Mutating a nanobody against an SMI1/KNR4 family protein

The target was an SMI1/KNR4 family protein from Gammaproteobacteria: MKNIIQLWEDNLLPIKDAIYFSNGRSFLCKIMDYPTLHIERNGEFDFSAFYEKNKDEVTDIDKFREIKLANNCYCCVGEGSYGSEGFVAYLDENKNLVWVLYSEESNPFINVSEYIPDIIIVESSSNIRLKININNPMDLELVV

The starting nanobody, numbered sequentially along its chain, was: EVQLVESGGGLVQAGGSLRLSCVASGISIDELLVAWYRQPPGNERDWVATIDGGTTYYADSVKGRFTVSRDNAKNTLYLQMNSLEPEDTATYYCWDALRWIWGQGTLVTVSS

A model of the two together, with the target as the first chain:
């Protein structure tokens, strides 16, 4: 049985819209384009149970950009194997995963910057922009 | 083309005050995610202050002494700096995080 850290180390992510934390907790979080652009948050789910029933629902990832943050930790962004996927990851100072956001429909995330300490802005190739507090990513917001 | 232009820097004695301006052109300033940064001589740029969604945020080193504000009619972000200390000596920049655009900077020198 693999956890999110093992998948990340293998350059894989689960194909399920969520924020995955290194402590094993996972929270449903989906960027919706219909009827208008918005974010749905549908609570915590059991990653282990999902993975046991959906072992082939993983995507290979490619990193497009990684930046070092003011706190000496890192953020990186990129895509999955399918052209509509994107991810945003927060890594500790040793580049170990702290959390990762996966989106099946965002398109690749291609840009990341630190707006102010602990707040990053990421942008997908389809101009979806998120403002994310790295210490509380569940409060992410779309930026118009 | 979006541009940010800082002004208002100068030489001031410790304990003094200055007001910096950052004028945006090519876009309304309320469509930007701008912040004040500063670069002390020989050091990296450090975040100073931001106003975002009507809420102000400050680095610990400037809390209570600096005030950030925005005037949408003038398309300008302000930084009011009071009780200046020699450690506040730096080139001050405004920066738009969405477009990765820096202004040219304005130099503030605080003499003891």
């Amino acid at each position: 049985m693999k956890n999110i850290i093992q998948l990340w180390e293998d350059n894989l992510l689960p194909i399920k819209d969520a924020i995955y934390f290194s402590n094993g907790r996972s929270f449903l979080c989906k960027i919706m384009d219909y009827p208008t652009l918005h974010i749905e948050r549908n609570g915590e789910f059991d990653f282990s149970a999902f993975y046991e029933k959906n072992k082939d629902e993983v995507t290979d990832i490619d990193k497009f950009r990684e930046i070092k943050l003011a706190n000496n930790c890192y953020c990186c962004v990129g895509e999955g194997s399918y052209g509509s996927e994107g991810f945003v990851a927060y890594l500790d100072e040793n580049k170990n995963l702290v959390w990762v956001l996966y989106s099946e429909e965002s398109n690749p995330f291609i840009n990341v910057s630190e707006y102010i300490p602990d707040i990053i802005i990421v942008e997908s190739s389809s101009n979806i922009r998120l403002k994310i507090n790295i210490n509380n990513p569940m409060d992410l917001e779309l930026v118009v | 083309e979006v541009q940010l232009v800082e002004s208002g820097g100068g030489l001031v004695q410790a304990g003094g005050s200055l007001r910096l301006s950052c004028v945006a052109s090519g876009i309304s300033i309320d469509e930007l995610l701008v912040a004040w940064y500063r670069q002390p001589p020989g050091n990296e740029r450090d975040w100073v202050a931001t106003i975002d969604g009507g809420t102000t945020y400050y680095a610990d080193s400037v809390k209570g002494r600096f005030t950030v504000s925005r005037d949408n009619a003038k398309n300008t972000l302000y930084l009011q700096m009071n009780s200046l200390e020699p450690e506040d000596t730096a080139t001050y920049y405004c920066w738009d995080a969405l477009r990765w655009i820096w202004g040219q900077g304005t130099l503030v020198t605080v003499s003891s």

All structures and effects on binding described here were computed, and none was measured in an experiment.

1. With Glu31Asn, Leu33Met and Trp100Phe made together, predicted binding to the target improved over the starting nanobody. The clearest change was in CDR3, where Trp100 had rested against target Arg65 and Ser113. The smaller Phe100 lay across target Asn111, Val112, Ser113, Ile121, Val122 and Glu123, suggesting that a compact ring fitted this strand surface well. In CDR1, Leu33 had touched target Tyr115 and Ile121, whereas Met33 kept only Tyr115, and position 31 had no lasting contact before or after. Binder Asp52 also exchanged a salt bridge with target Lys131 for a hydrogen bond to Tyr115. No single mutation could be credited from this variant alone, and all three were carried forward as the working design.

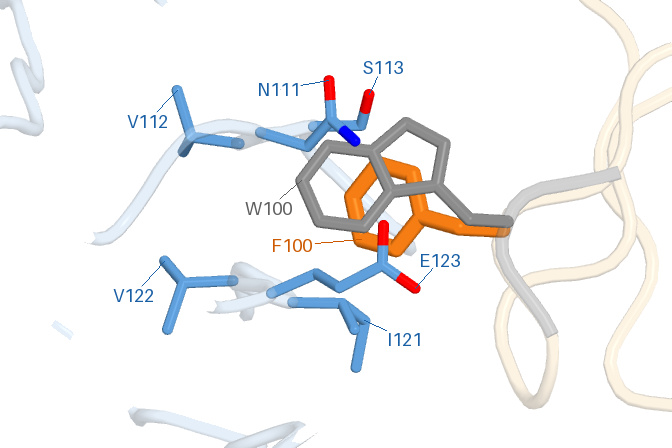
Trp100Phe beside target Asn111, Val112, Ser113, Ile121, Val122 and Glu123, with the old binder laid onto the new pose, the old side chain in gray, the new one in orange and target residues in blue. Only one of the repeated predictions is pictured each time, with dashes for its possible hydrogen bonds; the text goes by what most predictions agree on, which may be fewer bonds.

2. Met33Val, compared with the working design, was predicted to bind far more weakly. Met33 had leaned on target Tyr115, but the valine variant could not be placed reliably on the target, so its contacts were unknown. Valine is short and branches close to the backbone, and it may have lacked the reach or flexibility to meet the ring as methionine did. Met33 was kept.

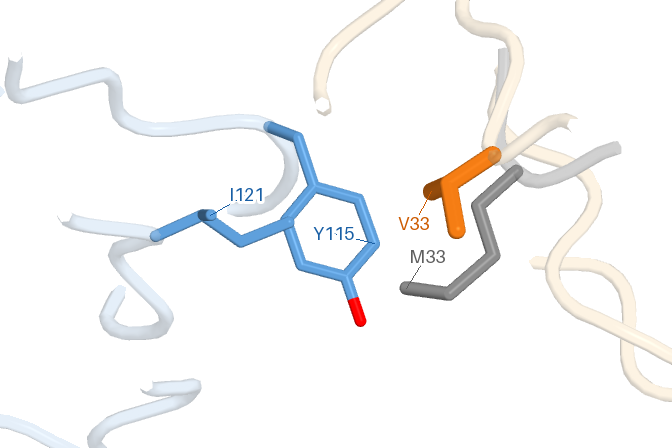
Met33Val, shown with target Tyr115 and Ile121.

3. When Leu98Arg was engineered into the nanobody, the target was predicted to find it a far tighter partner. Leu98, in CDR3, had touched target Val143 and made a backbone hydrogen bond to target Arg129. Arg98 gave up that bond, lay along both Val143 and Val144, and hydrogen-bonded to the backbone of Val144, the last residue of the target sequence. Binder Trp95 also picked up contact with target Glu114. Arginine probably suited this spot because its long stem can lie against nonpolar side chains while its tip donates hydrogen bonds. The mutation joined the working design.

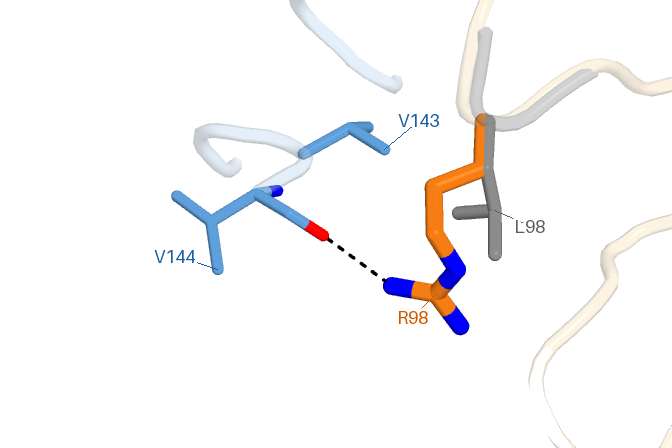
Leu98Arg, shown with target Val143 and Val144.

4. On a quick look, Ile51Leu seemed neutral for predicted binding. This CDR2 residue only grazed target Tyr115, whether it was isoleucine or leucine. Exchanging nonpolar side chains of the same size at such a marginal contact presumably changed little that the target could sense. The working design retained Ile51.

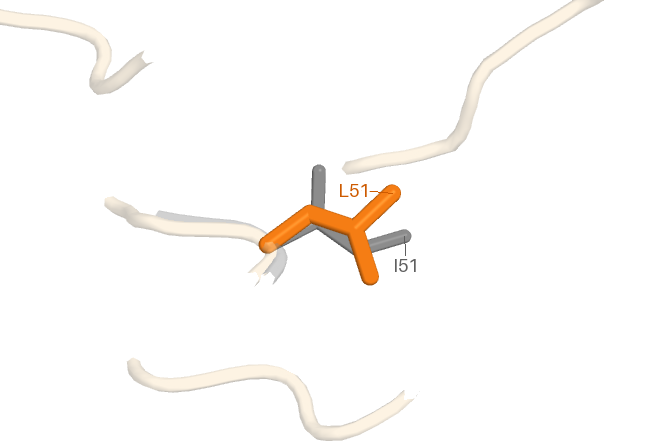
Ile51Leu, with no target residue near enough to be drawn.

5. Under Ile29Ala, modelled binding to the target improved. Neither isoleucine nor alanine made a persistent contact with the target from this CDR1 position, so the contacts did not explain the gain. A smaller side chain might have let the loop settle differently, but that remained a guess. Ala29 was adopted into the working design.

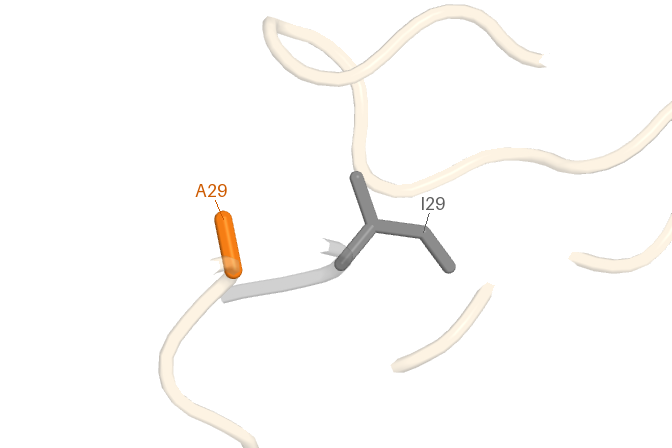
Ile29Ala, with no target residue within drawing range.

6. Asp52Val, set against the working design, came out about equivalent in predicted binding. Asp52, in CDR2, had both touched target Tyr115 and hydrogen-bonded to it. Valine preserved the packing, but its side chain could not make the bond. Either that bond was worth little or a more nonpolar contact with the ring made up for it, a reminder that losing a hydrogen bond need not be costly. With no clear gain, Asp52 stayed.

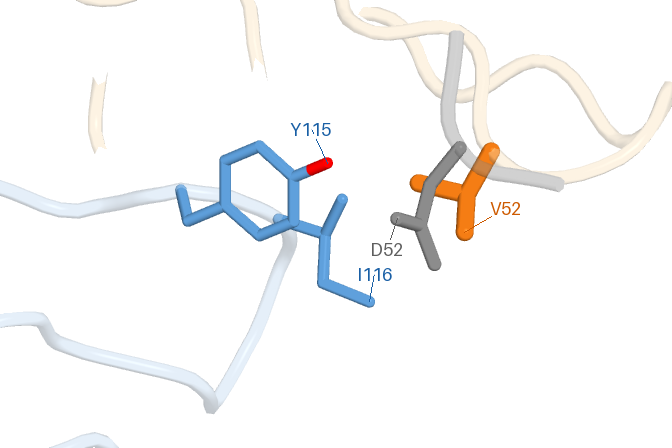
Asp52Val, shown with target Tyr115 and Ile116.

7. With Tyr57Pro built in, the nanobody was predicted to be a far looser partner for the target. Tyr57, in CDR2, had covered target Ile116 and Pro117, where a strand runs into a loop. Proline reached only Ile116, and a new contact between binder Trp47 and that same residue did not make up the difference. Aromatic rings often stack well on proline, so uncovering target Pro117 was a likely cost. A proline in the binder also restricts the backbone and removes an amide hydrogen, which may have strained CDR2. The mutation was dropped.

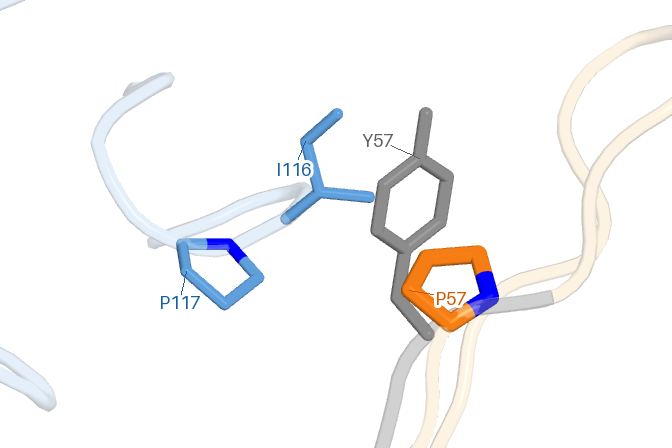
Tyr57Pro, shown with target Ile116 and Pro117.

8. A quick assessment of Tyr57Leu, Arg98Asn and Arg99Gln together suggested great harm to predicted binding. No dependable model of the complex emerged, leaving only the old contacts to reason from. Binder Tyr57 had covered target Ile116 and Pro117, Arg98 had held target Val143 and Val144, and Arg99 had merely brushed target Glu123 and Arg129. The shorter side chains at 57 and 98 were therefore the likelier causes, although the effects could not be separated. None of the three was kept.

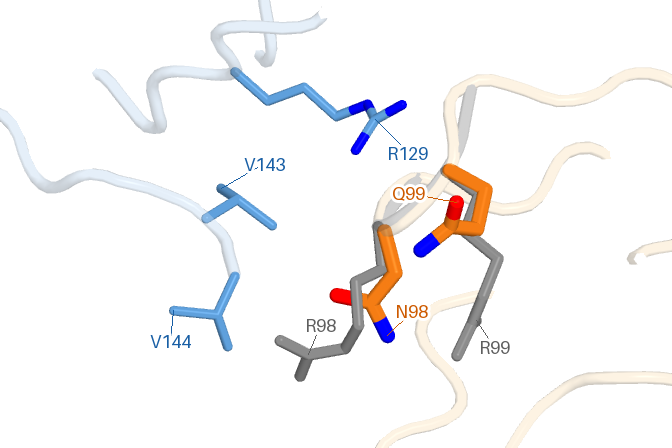
Arg98Asn and Arg99Gln, shown with target Arg129, Val143 and Val144.

9. Under Met33Leu, which restored the starting residue, computed binding was severely impaired. Both side chains lay against target Tyr115. Elsewhere, binder Trp95 lost its contact with target Glu114 while binder Phe100 gained one with target Val122, small shifts that hardly explained so large a drop. Since valine had also fared badly here, a reasonable inference was that unbranched, flexible methionine fitted beside Tyr115 in a way that branched residues could not. Undoing one mutation of a group is a useful way to learn its worth, and here it showed that Met33 mattered, at least in the current working design. It was retained.

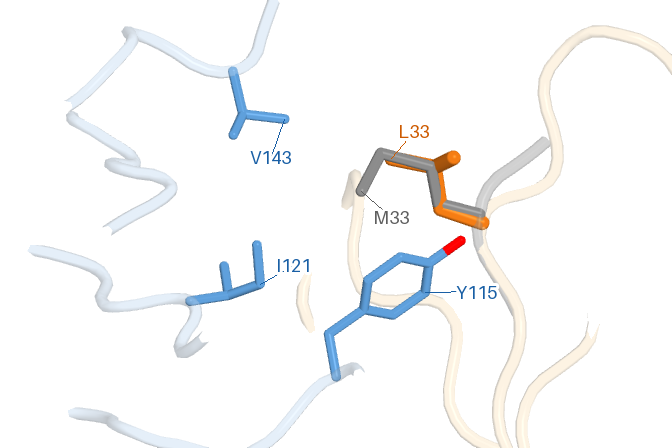
Met33Leu, shown with target Tyr115, Ile121 and Val143.

10. Ala35Phe, relative to the working design, gave far weaker predicted binding. Ala35, in CDR1, had made only glancing contact with target Tyr115, and the phenylalanine variant had no convincing bound arrangement. A light contact does not always mean there is room to grow. Binder Met33, Thr50 and Trp95 already surrounded the same tyrosine, and an added ring probably crowded the site. Ala35 stayed.

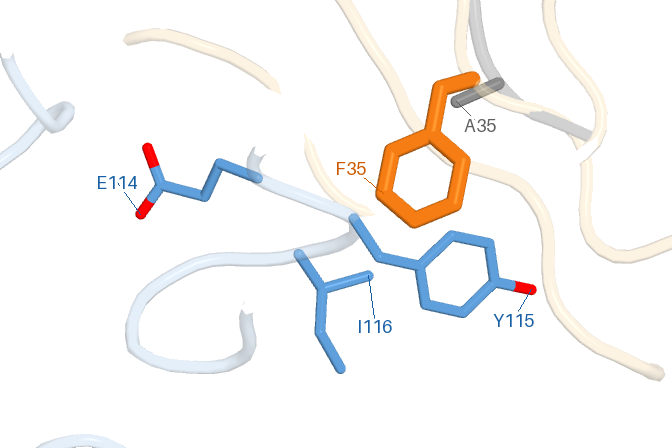
Ala35Phe beside target Glu114, Tyr115 and Ile116, with the variant laid onto the earlier design's pose.

11. Once Phe100Arg was introduced, the target was expected to find the nanobody a much looser partner. In the working design, Phe100 had spread over target Asn111, Val112, Ser113, Ile121 and Glu123. Arginine might in principle have paired with Glu123, but the variant could not be positioned with any certainty. A flexible, charged side chain was probably a poor substitute for a flat ring against Val112 and Ile121, and nearby target Arg129 may have repelled it. Phe100 was kept.

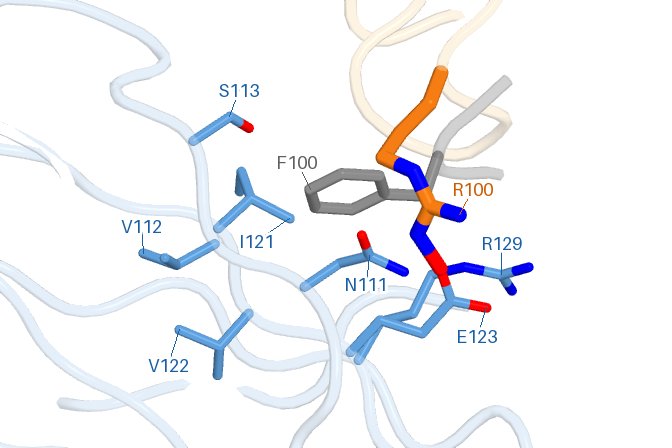
Phe100Arg, shown with target Asn111, Val112, Ser113, Ile121, Val122, Glu123 and Arg129.

12. At a glance, the combination of Thr50Tyr, Tyr57Leu and Arg99Trp seemed to hurt modelled binding badly. Thr50, in CDR2, had nestled against target Tyr115 and Ile116 and hydrogen-bonded to the backbone of Tyr115. Tyrosine also has a hydroxyl, but holds it much farther out, where it would be unlikely to make the same bond. Leu57 removed the ring that had covered target Pro117, and Trp99 added bulk at the edge of the interface. Without a trustworthy structure, any of these could have been responsible, and the working design was left unchanged.

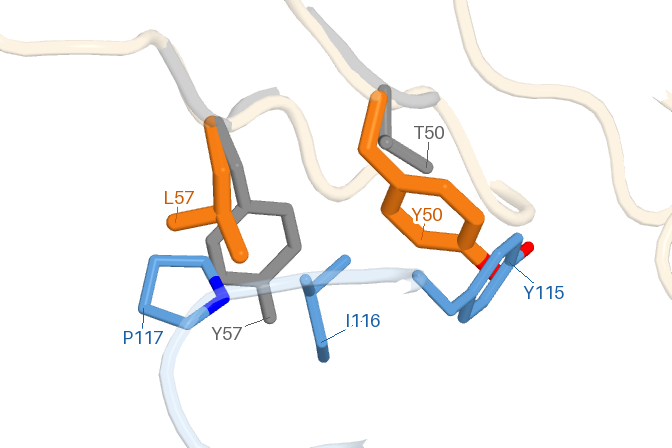
Thr50Tyr and Tyr57Leu beside target Tyr115, Ile116 and Pro117, with the variant overlaid on the earlier design's pose.

13. With Asp52Gly, Tyr57Phe and Ala97Leu, predicted binding was greatly impaired. The modelled complex was too uncertain to reveal new contacts. Binder Asp52 and the CDR3 residue Ala97 had both touched target Tyr115, so glycine took away one neighbour of that ring while leucine enlarged another. Phe57 kept an aromatic ring for target Ile116 and Pro117 and was chemically the mildest change. Crowding at 97 or lost packing at 52 seemed plausible, but neither mutation was tested alone. All three were discarded.

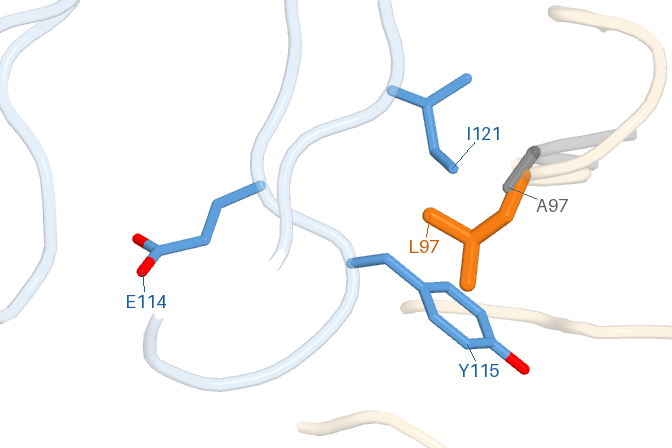
Ala97Leu beside target Glu114, Tyr115 and Ile121, with the variant laid onto the earlier design's pose.

14. Tyr57Val, compared with the working design, was predicted to bind more weakly. Like proline before it, valine kept contact with target Ile116 but lost Pro117, while binder Trp47 again gained contact with Ile116. The shared pattern supported the idea that reaching Pro117 mattered. The penalty was smaller than with proline, perhaps because valine leaves the backbone's hydrogen bonding intact. Tyr57 remained.

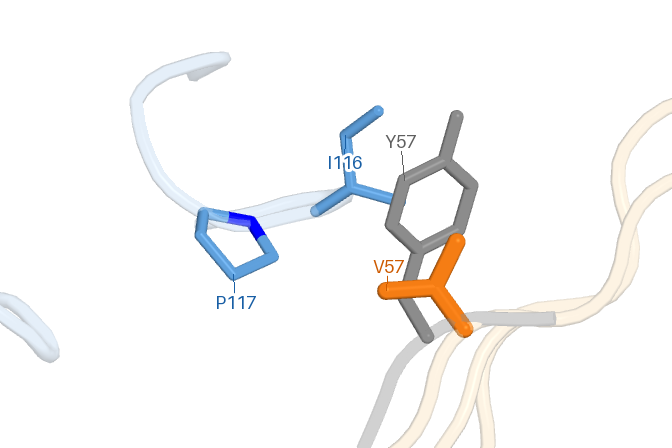
Tyr57Val, shown with target Ile116 and Pro117.

15. When Thr50Met, Asp52Tyr and Tyr57Ile were engineered in together, the nanobody became a far looser partner in the prediction. No reliable binding geometry was found. Methionine lacked the hydroxyl with which Thr50 could bond to the backbone of target Tyr115, Tyr52 put a large ring where aspartate had met that same residue, and Ile57 removed the aromatic cover from target Ile116 and Pro117. The loss could not be assigned to any one of them, and none was carried forward.

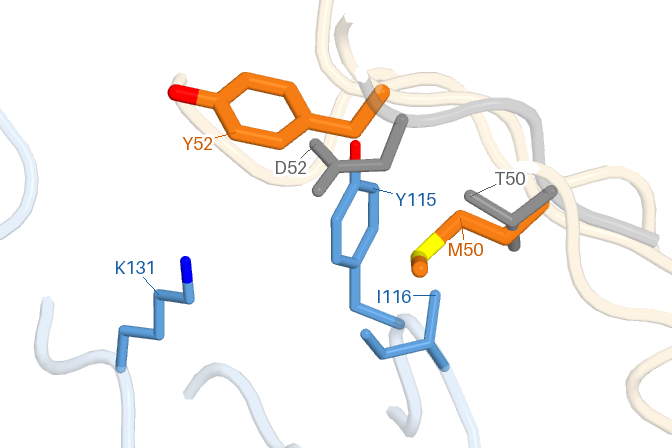
Thr50Met and Asp52Tyr beside target Tyr115, Ile116 and Lys131, with the variant overlaid on the earlier design's pose.

The best design overall was variant 5, which carried Ile29Ala, Glu31Asn, Leu33Met, Leu98Arg and Trp100Phe and was predicted to bind far better than the starting nanobody.

Its sequence was: EVQLVESGGGLVQAGGSLRLSCVASGISADNLMVAWYRQPPGNERDWVATIDGGTTYYADSVKGRFTVSRDNAKNTLYLQMNSLEPEDTATYYCWDARRFIWGQGTLVTVSS

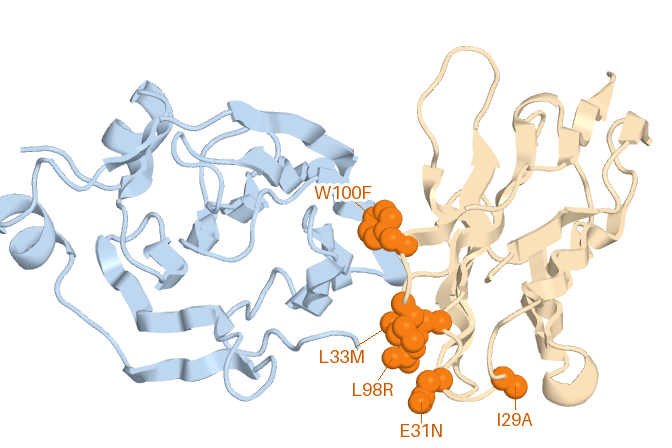
The whole final complex, with the target in pale blue, the binder in pale orange and the side chains that differ from the start as orange spheres.

The predictions favored a binder that fitted closely around target Tyr115. Binder Met33, Thr50, Asp52, Trp95 and Ala97 enclosed that residue, while Thr50 and framework Trp47 hydrogen-bonded to its backbone and framework Tyr37 to the backbone of target Glu114. Within this core, position 33 did best with flexible methionine and position 35 with small alanine. Small residues also appeared preferable at 50 and 97, although larger ones were tried only in combinations.

Around the core, the predictions favored tyrosine at binder position 57 to span target Ile116 and Pro117, a long hydrogen-bond donor, arginine, at 98 to meet target Val143 and Val144, and a compact aromatic ring at 100 to cover the strands near target Val112 and Ile121. Alanine at binder position 29 helped without steady target contact, and leucine at 51 and valine at 52 were tolerated. The changes to avoid, by these predictions, were branched residues at 33, a bulky ring at 35, proline or valine at 57, and arginine in place of the ring at 100.